# Design review: a minibinder for maize glutathione S-transferase 1

The target was the N-terminal domain of glutathione S-transferase 1 from Zea mays.

Target sequence: APMKLYGAVMSWNLTRCATALEEAGSDYEIVPINFATAEHKSPEHLVRNPFGQVPALQDGDLYLFESRAICKYAARKNKPEL

Starting binder sequence: SPPSWDEVVESFLRIYKFLMEMKRREGRAPGEKLSKADGLRFMDLFIAKEGPLAAVVMADLRRLLQ

In silico complex, binder last:
């Protein structure tokens, strides 16, 4: 299944993470989080990012938050094992 | 020495797992919002467990709770 990148559409941090995923050739989809309804603080989103922030990345059963960490994870996943 | 990017990613993965386990141990739902005090307490426990490297990596997250 594709990775899911949760975040606010048009945000710089979401765009930065999406760019990293694109550069890595990753199979992912963007899942918008609606700040107007406080979805980022919902119990559902707090499972993805316990600090109630965006972006958050889901890769199967793995959740990773913090945009710098997400960008590094995207690059590392496609890094040769040599 | 400063942490590598690999160490940073692994630290955030471990923080996630630690926070979820602490919620579970205290009978909290995984999506439960932690009070500021409980968040800081869990972060301090994590740093005590993982040592000073964790403190460096987690400094920004601790500031968000303060």
């Amino acid at each position: 299944a594709p990775m899911k990148l949760y975040g606010a559409v048009m945000s710089w941090n979401l765009t930065r993470c999406a760019t990293a995923l694109e550069e890595a050739g990753s199979d992912y989809e963007i899942v918008p989080i609606n700040f107007a309804t406080a979805e980022h603080k919902s119990p559902e989103h707090l499972v993805r990012n316990p600090f109630g922030q965006v972006p958050a990345l889901q890769d199967g059963d793995l959740y990773l938050f913090e945009s710098r960490a997400i960008c590094k994870y995207a690059a590392r996943k496609n890094k040769p094992e040599l | 020495s400063p942490p590598s990017w690999d160490e940073v990613v692994e630290s955030f993965l471990r923080i996630y797992k630690f926070l979820m386990e602490m919620k579970r141990r205290e009978g909290r739902a995984p999506g439960e919002k932690l009070s500021k005090a409980d968040g800081l307490r869990f972060m301090d426990l994590f740093i005590a467990k993982e040592g000073p490297l964790a403190a460096v990596v987690m400094a920004d997250l601790r500031r968000l709770l303060q």

All structures and binding effects described here were predicted by computation, and none was measured.

## Asp6 to Trp, Met20 to Tyr

Changing Asp6 to Trp and Met20 to Tyr, both in binder helix 1, made predicted binding far weaker. Asp6 had formed salt bridges with target Lys72 and Arg76, while Met20 had rested against target Val47 and Pro50. The mutant could not be placed reliably, perhaps owing to lost charge pairing or added bulk. The starting design remained the running best.

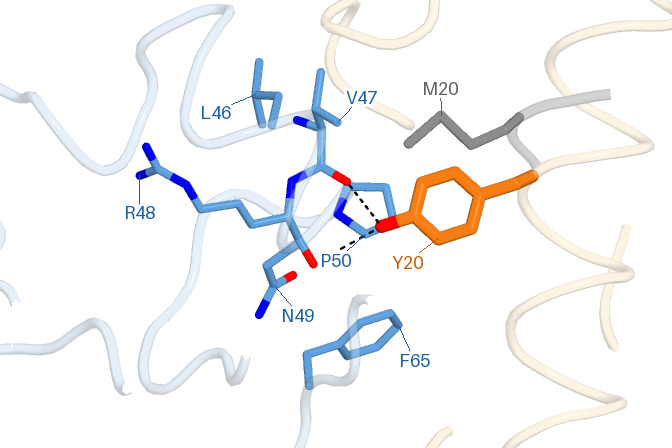
Met20 to Tyr near target Val47 and Pro50, with the old side chain gray, the new one orange and target residues blue. Only one of the repeated predictions is pictured each time, with dashes for its possible hydrogen bonds; the description keeps to bonds found in a majority of the models.

## Phe12 to Leu, Leu13 to Ile, Gly31 to Asn

This mutant was predicted to bind far worse and was dropped. In helix 1, Phe12 had covered target Phe65, Glu66 and Ala69, and Leu13 had met target Leu62 and Leu64. Gly31, in the binder's loop, had only grazed the surface. Losing the aromatic ring may have mattered, but no dependable complex emerged to help separate the three changes.

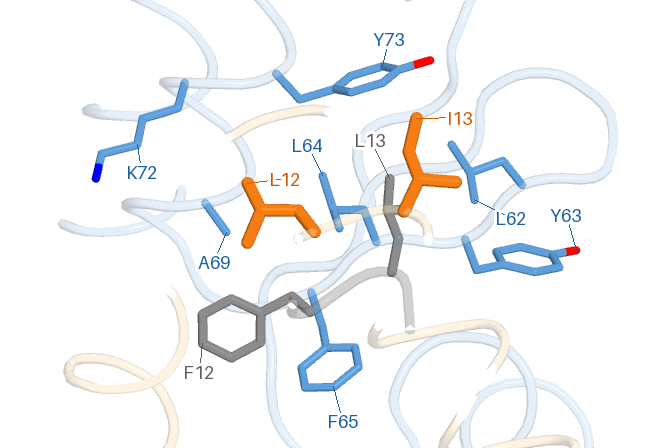
Phe12 to Leu and Leu13 to Ile, with target Leu62, Leu64, Phe65 and Ala69.

## Asp6 to Arg, Phe12 to Thr, Pro30 to Tyr

Together these changes were predicted to be neutral, and none was kept. Arg6 replaced two salt bridges with a like charge near target Arg76, Thr12 lay against target Leu64, Phe65 and Ala69, and loop position 30 stayed peripheral. New contacts elsewhere, including binder Val9 with target Leu64, may have offset the losses. A ring at position 12 was evidently dispensable in this combination.

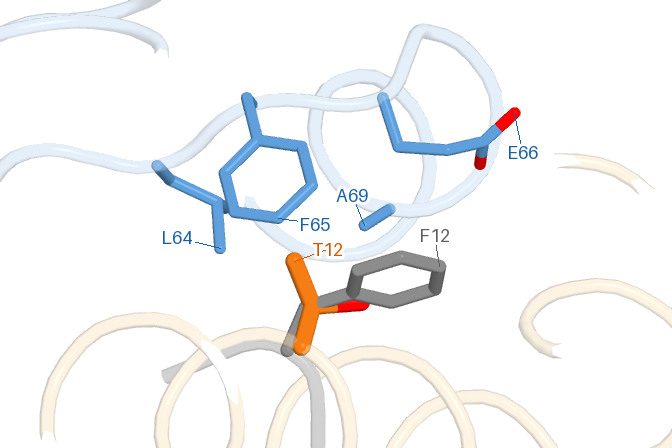
Phe12 to Thr beside target Leu64, Phe65, Glu66 and Ala69.

## Leu19 to Ile, Lys33 to Leu

Computed binding hardly moved with Leu19 to Ile and Lys33 to Leu, so the running best stood. In helix 1, Ile19 held on to target Pro50 but lost Phe51. In the loop, Leu33 met target Leu46 as lysine had, suggesting that this contact needed no charge.

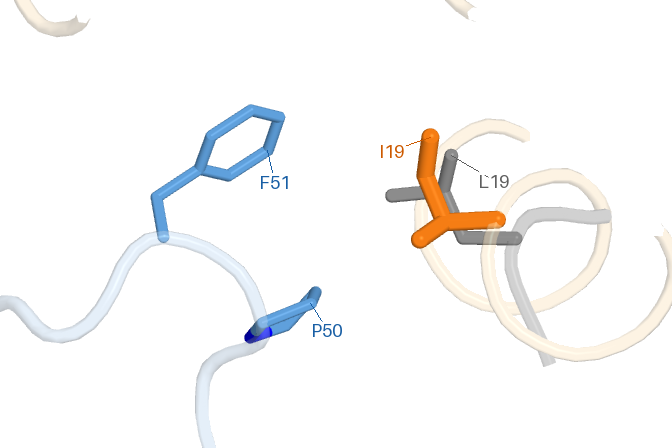
Leu19 to Ile next to target Pro50 and Phe51.

## Trp5 to Tyr, Pro30 to Met

Trp5 to Tyr with Pro30 to Met was predicted to diminish binding sharply and was set aside. Near the start of helix 1, Trp5 had leaned on target Arg68 and Lys72, whereas Pro30 had only brushed target Leu46 and Val47. With no trustworthy bound arrangement for the mutant, the cause stayed unclear.

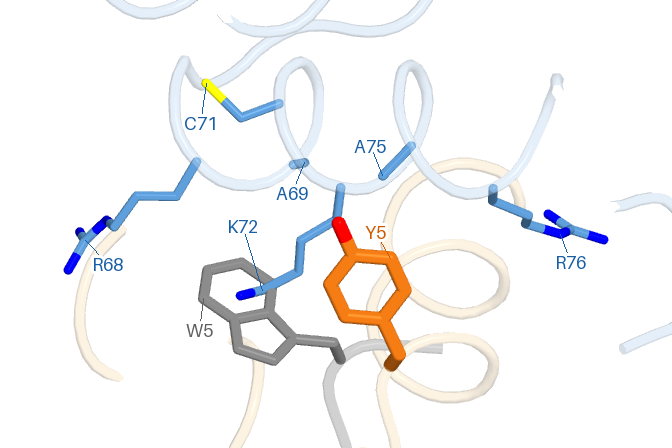
Trp5 to Tyr near target Arg68, Lys72 and Arg76.

## Trp5 to Asp, Tyr16 to His, Arg28 to Leu

Predicted binding was far stronger for this mutant, which became the running best. Asp5 kept contact with target Lys72 and added a salt bridge to it. Further along helix 1, His16 preserved tyrosine's hydrogen bond to the target Val47 backbone and its packing with Tyr63 and Phe65, but no longer packed against Val47 or Pro50. Loop position 28 had no lasting target contact before or after.

Elsewhere, binder Glu10 gained a salt bridge to target Arg76, and target Arg68 exchanged its salt bridge with binder Asp60 for a hydrogen bond to the backbone of binder Val57. A better charge match with this basic patch was a plausible explanation, although Asp5 was never tested alone.

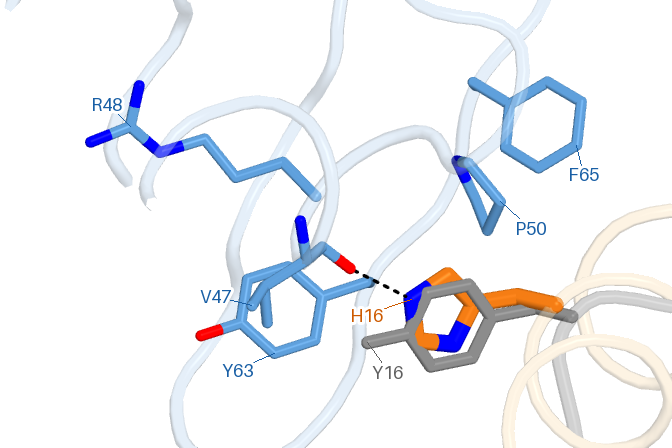
Tyr16 to His among target Val47, Pro50, Tyr63 and Phe65.

## Leu13 to Ile, His16 to Tyr

Computed binding went up slightly with Leu13 to Ile and His16 to Tyr, and both were carried forward. Position 13 shifted from target Leu64 to Leu62. Tyr16 retained the backbone hydrogen bond and reached target Pro50 again, though binder Met20 lost target Val47. The larger ring may have filled the site better, and histidine now looked an unlikely source of the preceding gain.

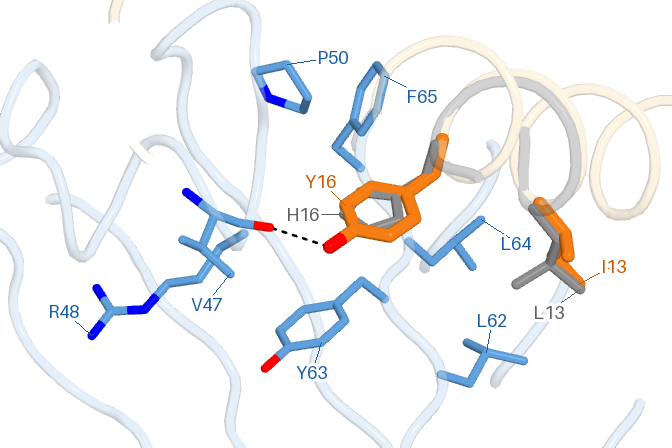
His16 to Tyr and Leu13 to Ile, with target Val47, Pro50, Leu62 and Leu64.

## Tyr16 to Arg, Leu61 to His

Tyr16 to Arg with Leu61 to His was predicted to be deleterious and was not adopted. Arg16 still bonded to the target Val47 backbone but gave up Pro50. In helix 3, His61 kept target Phe51, added Phe65 and hydrogen-bonded to Gln53 and Glu66. These extra contacts may have failed to repay the cost of taking polar groups out of water.

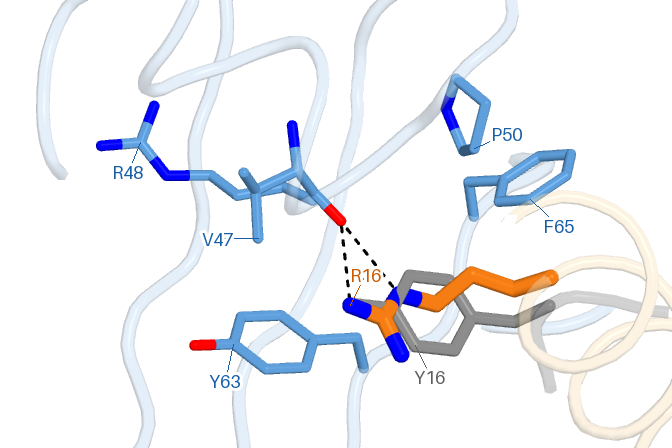
Tyr16 to Arg beside target Val47, Pro50, Tyr63 and Phe65.

## Ile15 to Trp, Leu19 to Phe, Glu32 to Gln

Computed binding went down steeply for this mutant, leaving the running best in place. In helix 1, Trp15 added target Phe51 to its Phe65 contact, while Phe19 kept target Pro50 and Phe51 but lost Phe65. Loop position 32 remained marginal. Binder Phe12 also lost target Phe65, and binder Asp6 its salt bridge to target Arg76, so the two bulky rings may have disturbed how the helix sat.

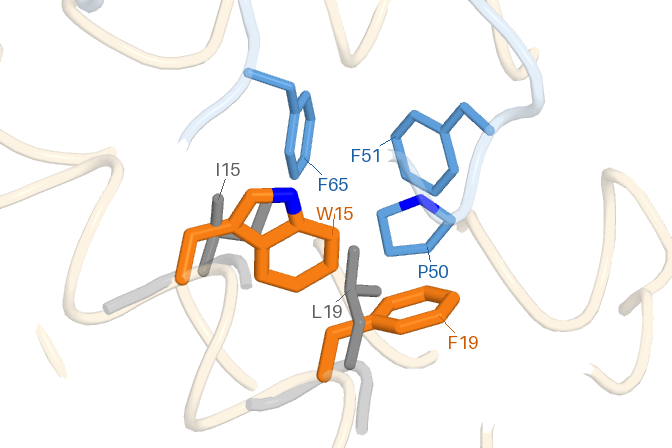
Leu19 to Phe and Ile15 to Trp, with target Pro50, Phe51 and Phe65.

## Leu28 to Arg, Lys33 to Glu

The loop changes Leu28 to Arg and Lys33 to Glu left predicted binding about the same and were not retained. Position 28 again made no stable contact, and position 33 touched target Leu46 despite its reversed charge. This further favored Asp5 over Leu28 as the reason for the earlier large gain.

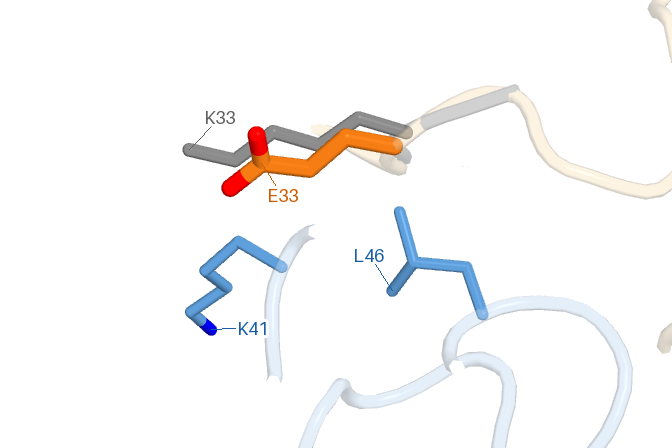
Lys33 to Glu near target Lys41 and Leu46.

## Leu19 to Val, Lys33 to Glu

Pairing Leu19 to Val with Lys33 to Glu was predicted to be neutral, so the running best was unchanged. The shorter Val19 kept target Pro50 and Phe51 but lost Phe65, and Glu33 stayed on target Leu46. Binder Ile15 moved from target Phe65 to Phe51 and binder Met20 regained target Val47, suggesting that neighbors could accommodate the smaller residue.

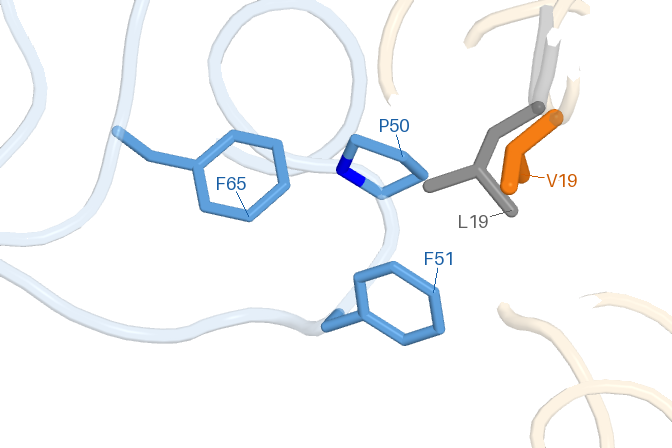
Leu19 to Val beside target Pro50, Phe51 and Phe65.

## Tyr16 to Ile, Gly31 to Met

With Tyr16 to Ile and Gly31 to Met, predicted binding was much weaker, and the mutant was discarded. No reliable complex was obtained. An isoleucine side chain could not supply tyrosine's hydrogen bond to target Val47, and methionine may have crowded the loop where Gly31 had skimmed target Pro43, Leu46 and Val47.

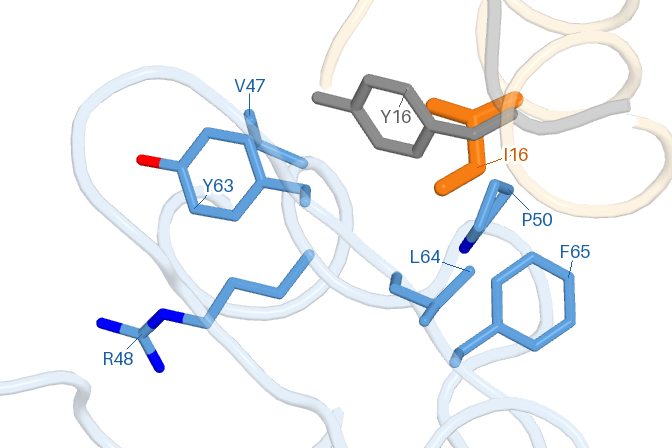
Tyr16 to Ile among target Val47, Pro50, Tyr63 and Phe65.

## Tyr16 to Val, Val57 to Trp

Tyr16 to Val with Val57 to Trp was predicted to be strongly deleterious and went no further. The binder's placement was again uncertain. Val16 lacked both the ring and the hydrogen-bond donor, while Trp57 added bulk where the helix 3 backbone had bonded to target Arg68. Either could have been responsible.

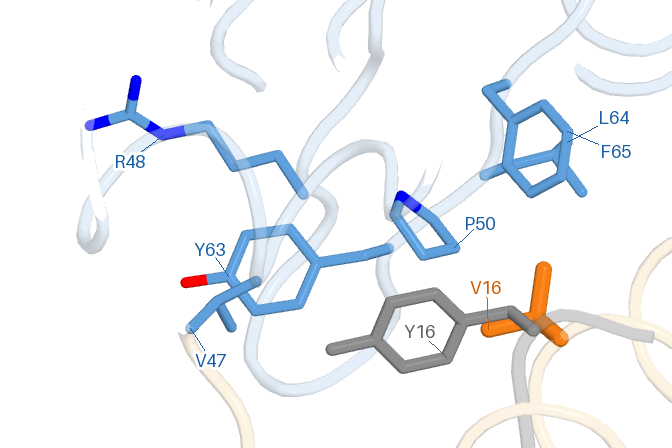
Tyr16 to Val near target Val47, Pro50, Tyr63 and Phe65.

## Pro30 to Leu, Gly31 to Val, Leu64 to Ser

This combination was predicted to diminish binding greatly and was rejected. All three binder residues had made only glancing contacts, the loop pair around target Leu46 and Val47, and Leu64 in helix 3 with target Gln53. Those contacts did not explain why no credible complex formed. Proline and glycine may have been needed together to shape the loop.

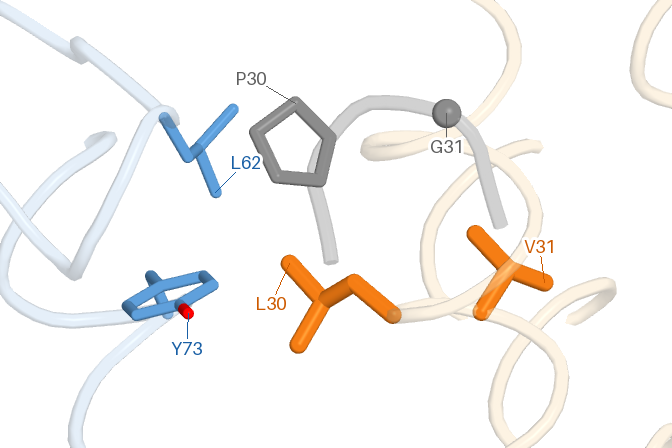
Pro30 to Leu and Gly31 to Val, with target Leu62 and Tyr73 and the old binder laid onto the new pose.

## Val9 to Phe, Val57 to Glu

The mutant carrying Val9 to Phe and Val57 to Glu was predicted to bind far worse and was not kept. In helix 1, Phe9 added target Leu64 and Ala69 to valine's contacts with Lys72, Tyr73 and Arg76. However, Glu57 lost the backbone hydrogen bond to target Arg68, and binder Glu10 lost its salt bridge to target Arg76. These polar losses may have outweighed the wider packing.

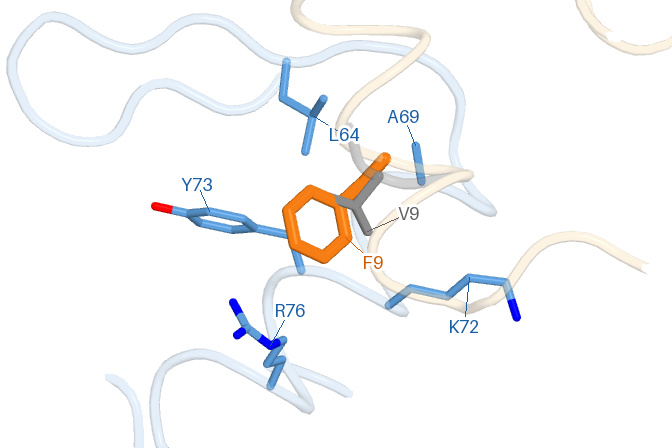
Val9 to Phe among target Leu64, Ala69, Lys72, Tyr73 and Arg76.

## Leu19 to Val, Leu64 to Ser

Leu19 to Val with Leu64 to Ser was predicted to boost binding slightly, giving a new running best. Ser64 hydrogen-bonded to target Gln53, which leucine had scarcely reached. Val19 again gave up target Phe65, while binder Met20 recovered target Val47 and Pro50. Because Val19 had appeared in a neutral mutant, the serine's bond seemed the likelier contributor, though it was not isolated.

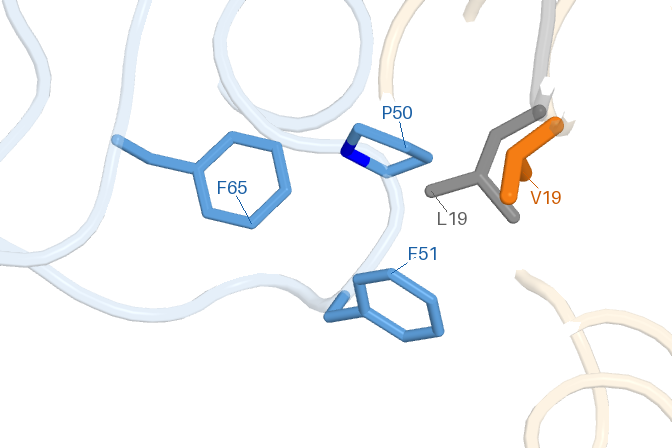
Leu19 to Val with target Pro50, Phe51 and Phe65.

## Met20 to Val, Pro30 to Phe

Computed binding went down with Met20 to Val and Pro30 to Phe, and neither was retained. Val20 lost methionine's hold on target Val47 and Pro50, whereas Phe30 stayed as peripheral as proline. Valine was probably too short to span the gap, although an effect on the loop could not be excluded.

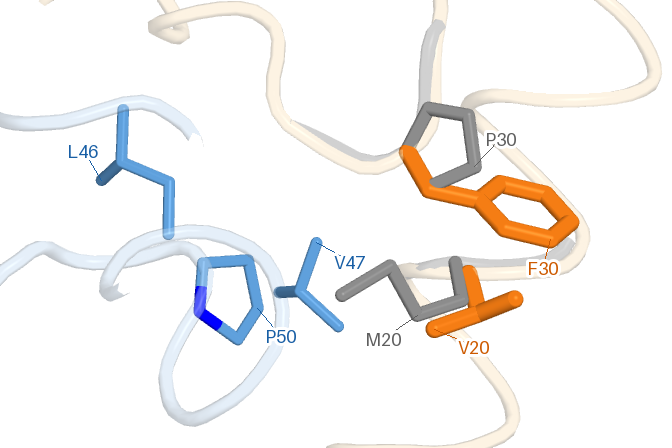
Met20 to Val and Pro30 to Phe near target Leu46, Val47 and Pro50.

## Val9 to Tyr, Ile15 to Arg, Gly39 to Met

Predicted binding was far weaker after these changes, so the running best held. Val9 had sat against target Lys72, Tyr73 and Arg76, Ile15 had covered target Phe51, and Gly39 in helix 2 had just reached that same ring. The mutant had no well-defined placement, possibly reflecting crowding or a charge introduced beside a hydrophobic surface.

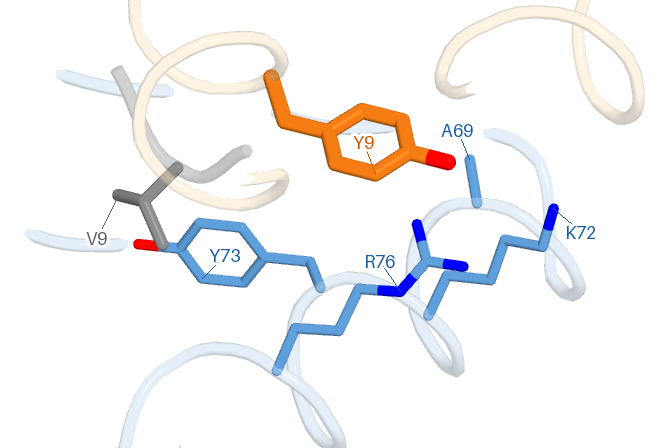
Val9 to Tyr, with target Ala69, Lys72, Tyr73 and Arg76 and the old binder laid onto the new pose.

## Ile15 to Leu, Tyr16 to Arg, Lys33 to Pro

This mutant was predicted to bind about as well as the running best and did not replace it. Leu15 kept target Phe51 and added Phe65, Arg16 lost target Pro50 but bonded to the backbones of both Val47 and Arg48, and Pro33 stayed on target Leu46. The gains may have been cancelled as binder Glu10 lost its salt bridge to target Arg76 and binder Phe12 left target Phe65.

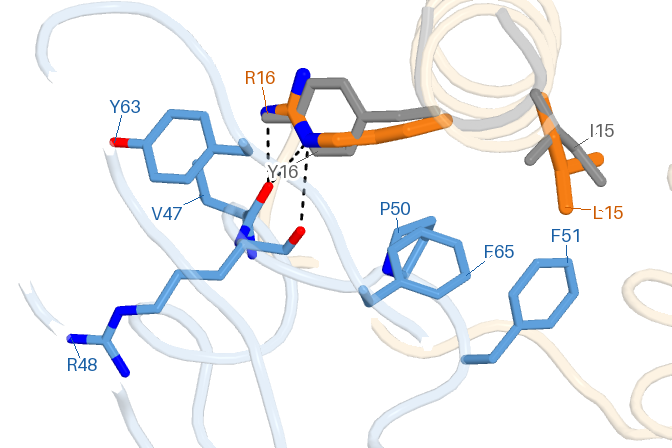
Tyr16 to Arg and Ile15 to Leu, with target Val47, Arg48, Phe51 and Phe65.

## The best design and what the predictions favored

The best design came from the Leu19 to Val and Leu64 to Ser mutant, and also carried Trp5 to Asp, Leu13 to Ile and Arg28 to Leu. It was predicted to bind far better than the start, with a confidently modelled interface.

Final binder sequence: SPPSDDEVVESFIRIYKFVMEMKRREGLAPGEKLSKADGLRFMDLFIAKEGPLAAVVMADLRRSLQ

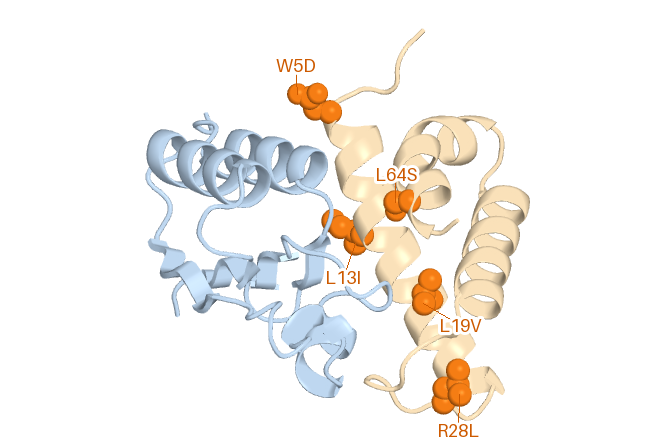
The final complex, with the target pale blue, the binder pale orange and side chains that differ from the start as orange spheres.

The predictions favored an interface carried mainly by helix 1, with acidic residues at binder positions 5, 6 and 10 facing target Lys72 and Arg76. Hydrophobic packing came from a compact Val9, from Phe12 over target Phe65 and Ala69, and from Ile13 on target Leu62. Position 16 did best with a side chain that could both donate a hydrogen bond to the target Val47 backbone and lie against Tyr63 and Phe65. Histidine and arginine managed this, but tyrosine also reached Pro50.

Around target Val47, Pro50 and Phe51, the predictions favored modest aliphatic residues at binder positions 15 and 19 and a long, flexible Met20. Helix 3 contributed Leu61 and Leu65 on target Phe51, the Val57 backbone bond to target Arg68, and a small polar Ser64 for target Gln53. Binder positions 28 and 33 tolerated varied side chains.

The changes to avoid, each seen only in combination with others, were aromatic residues at binder positions 9, 15, 19 and 20, branched aliphatic residues at 16, a shortened side chain at 20, and replacement of Gly31 or Val57.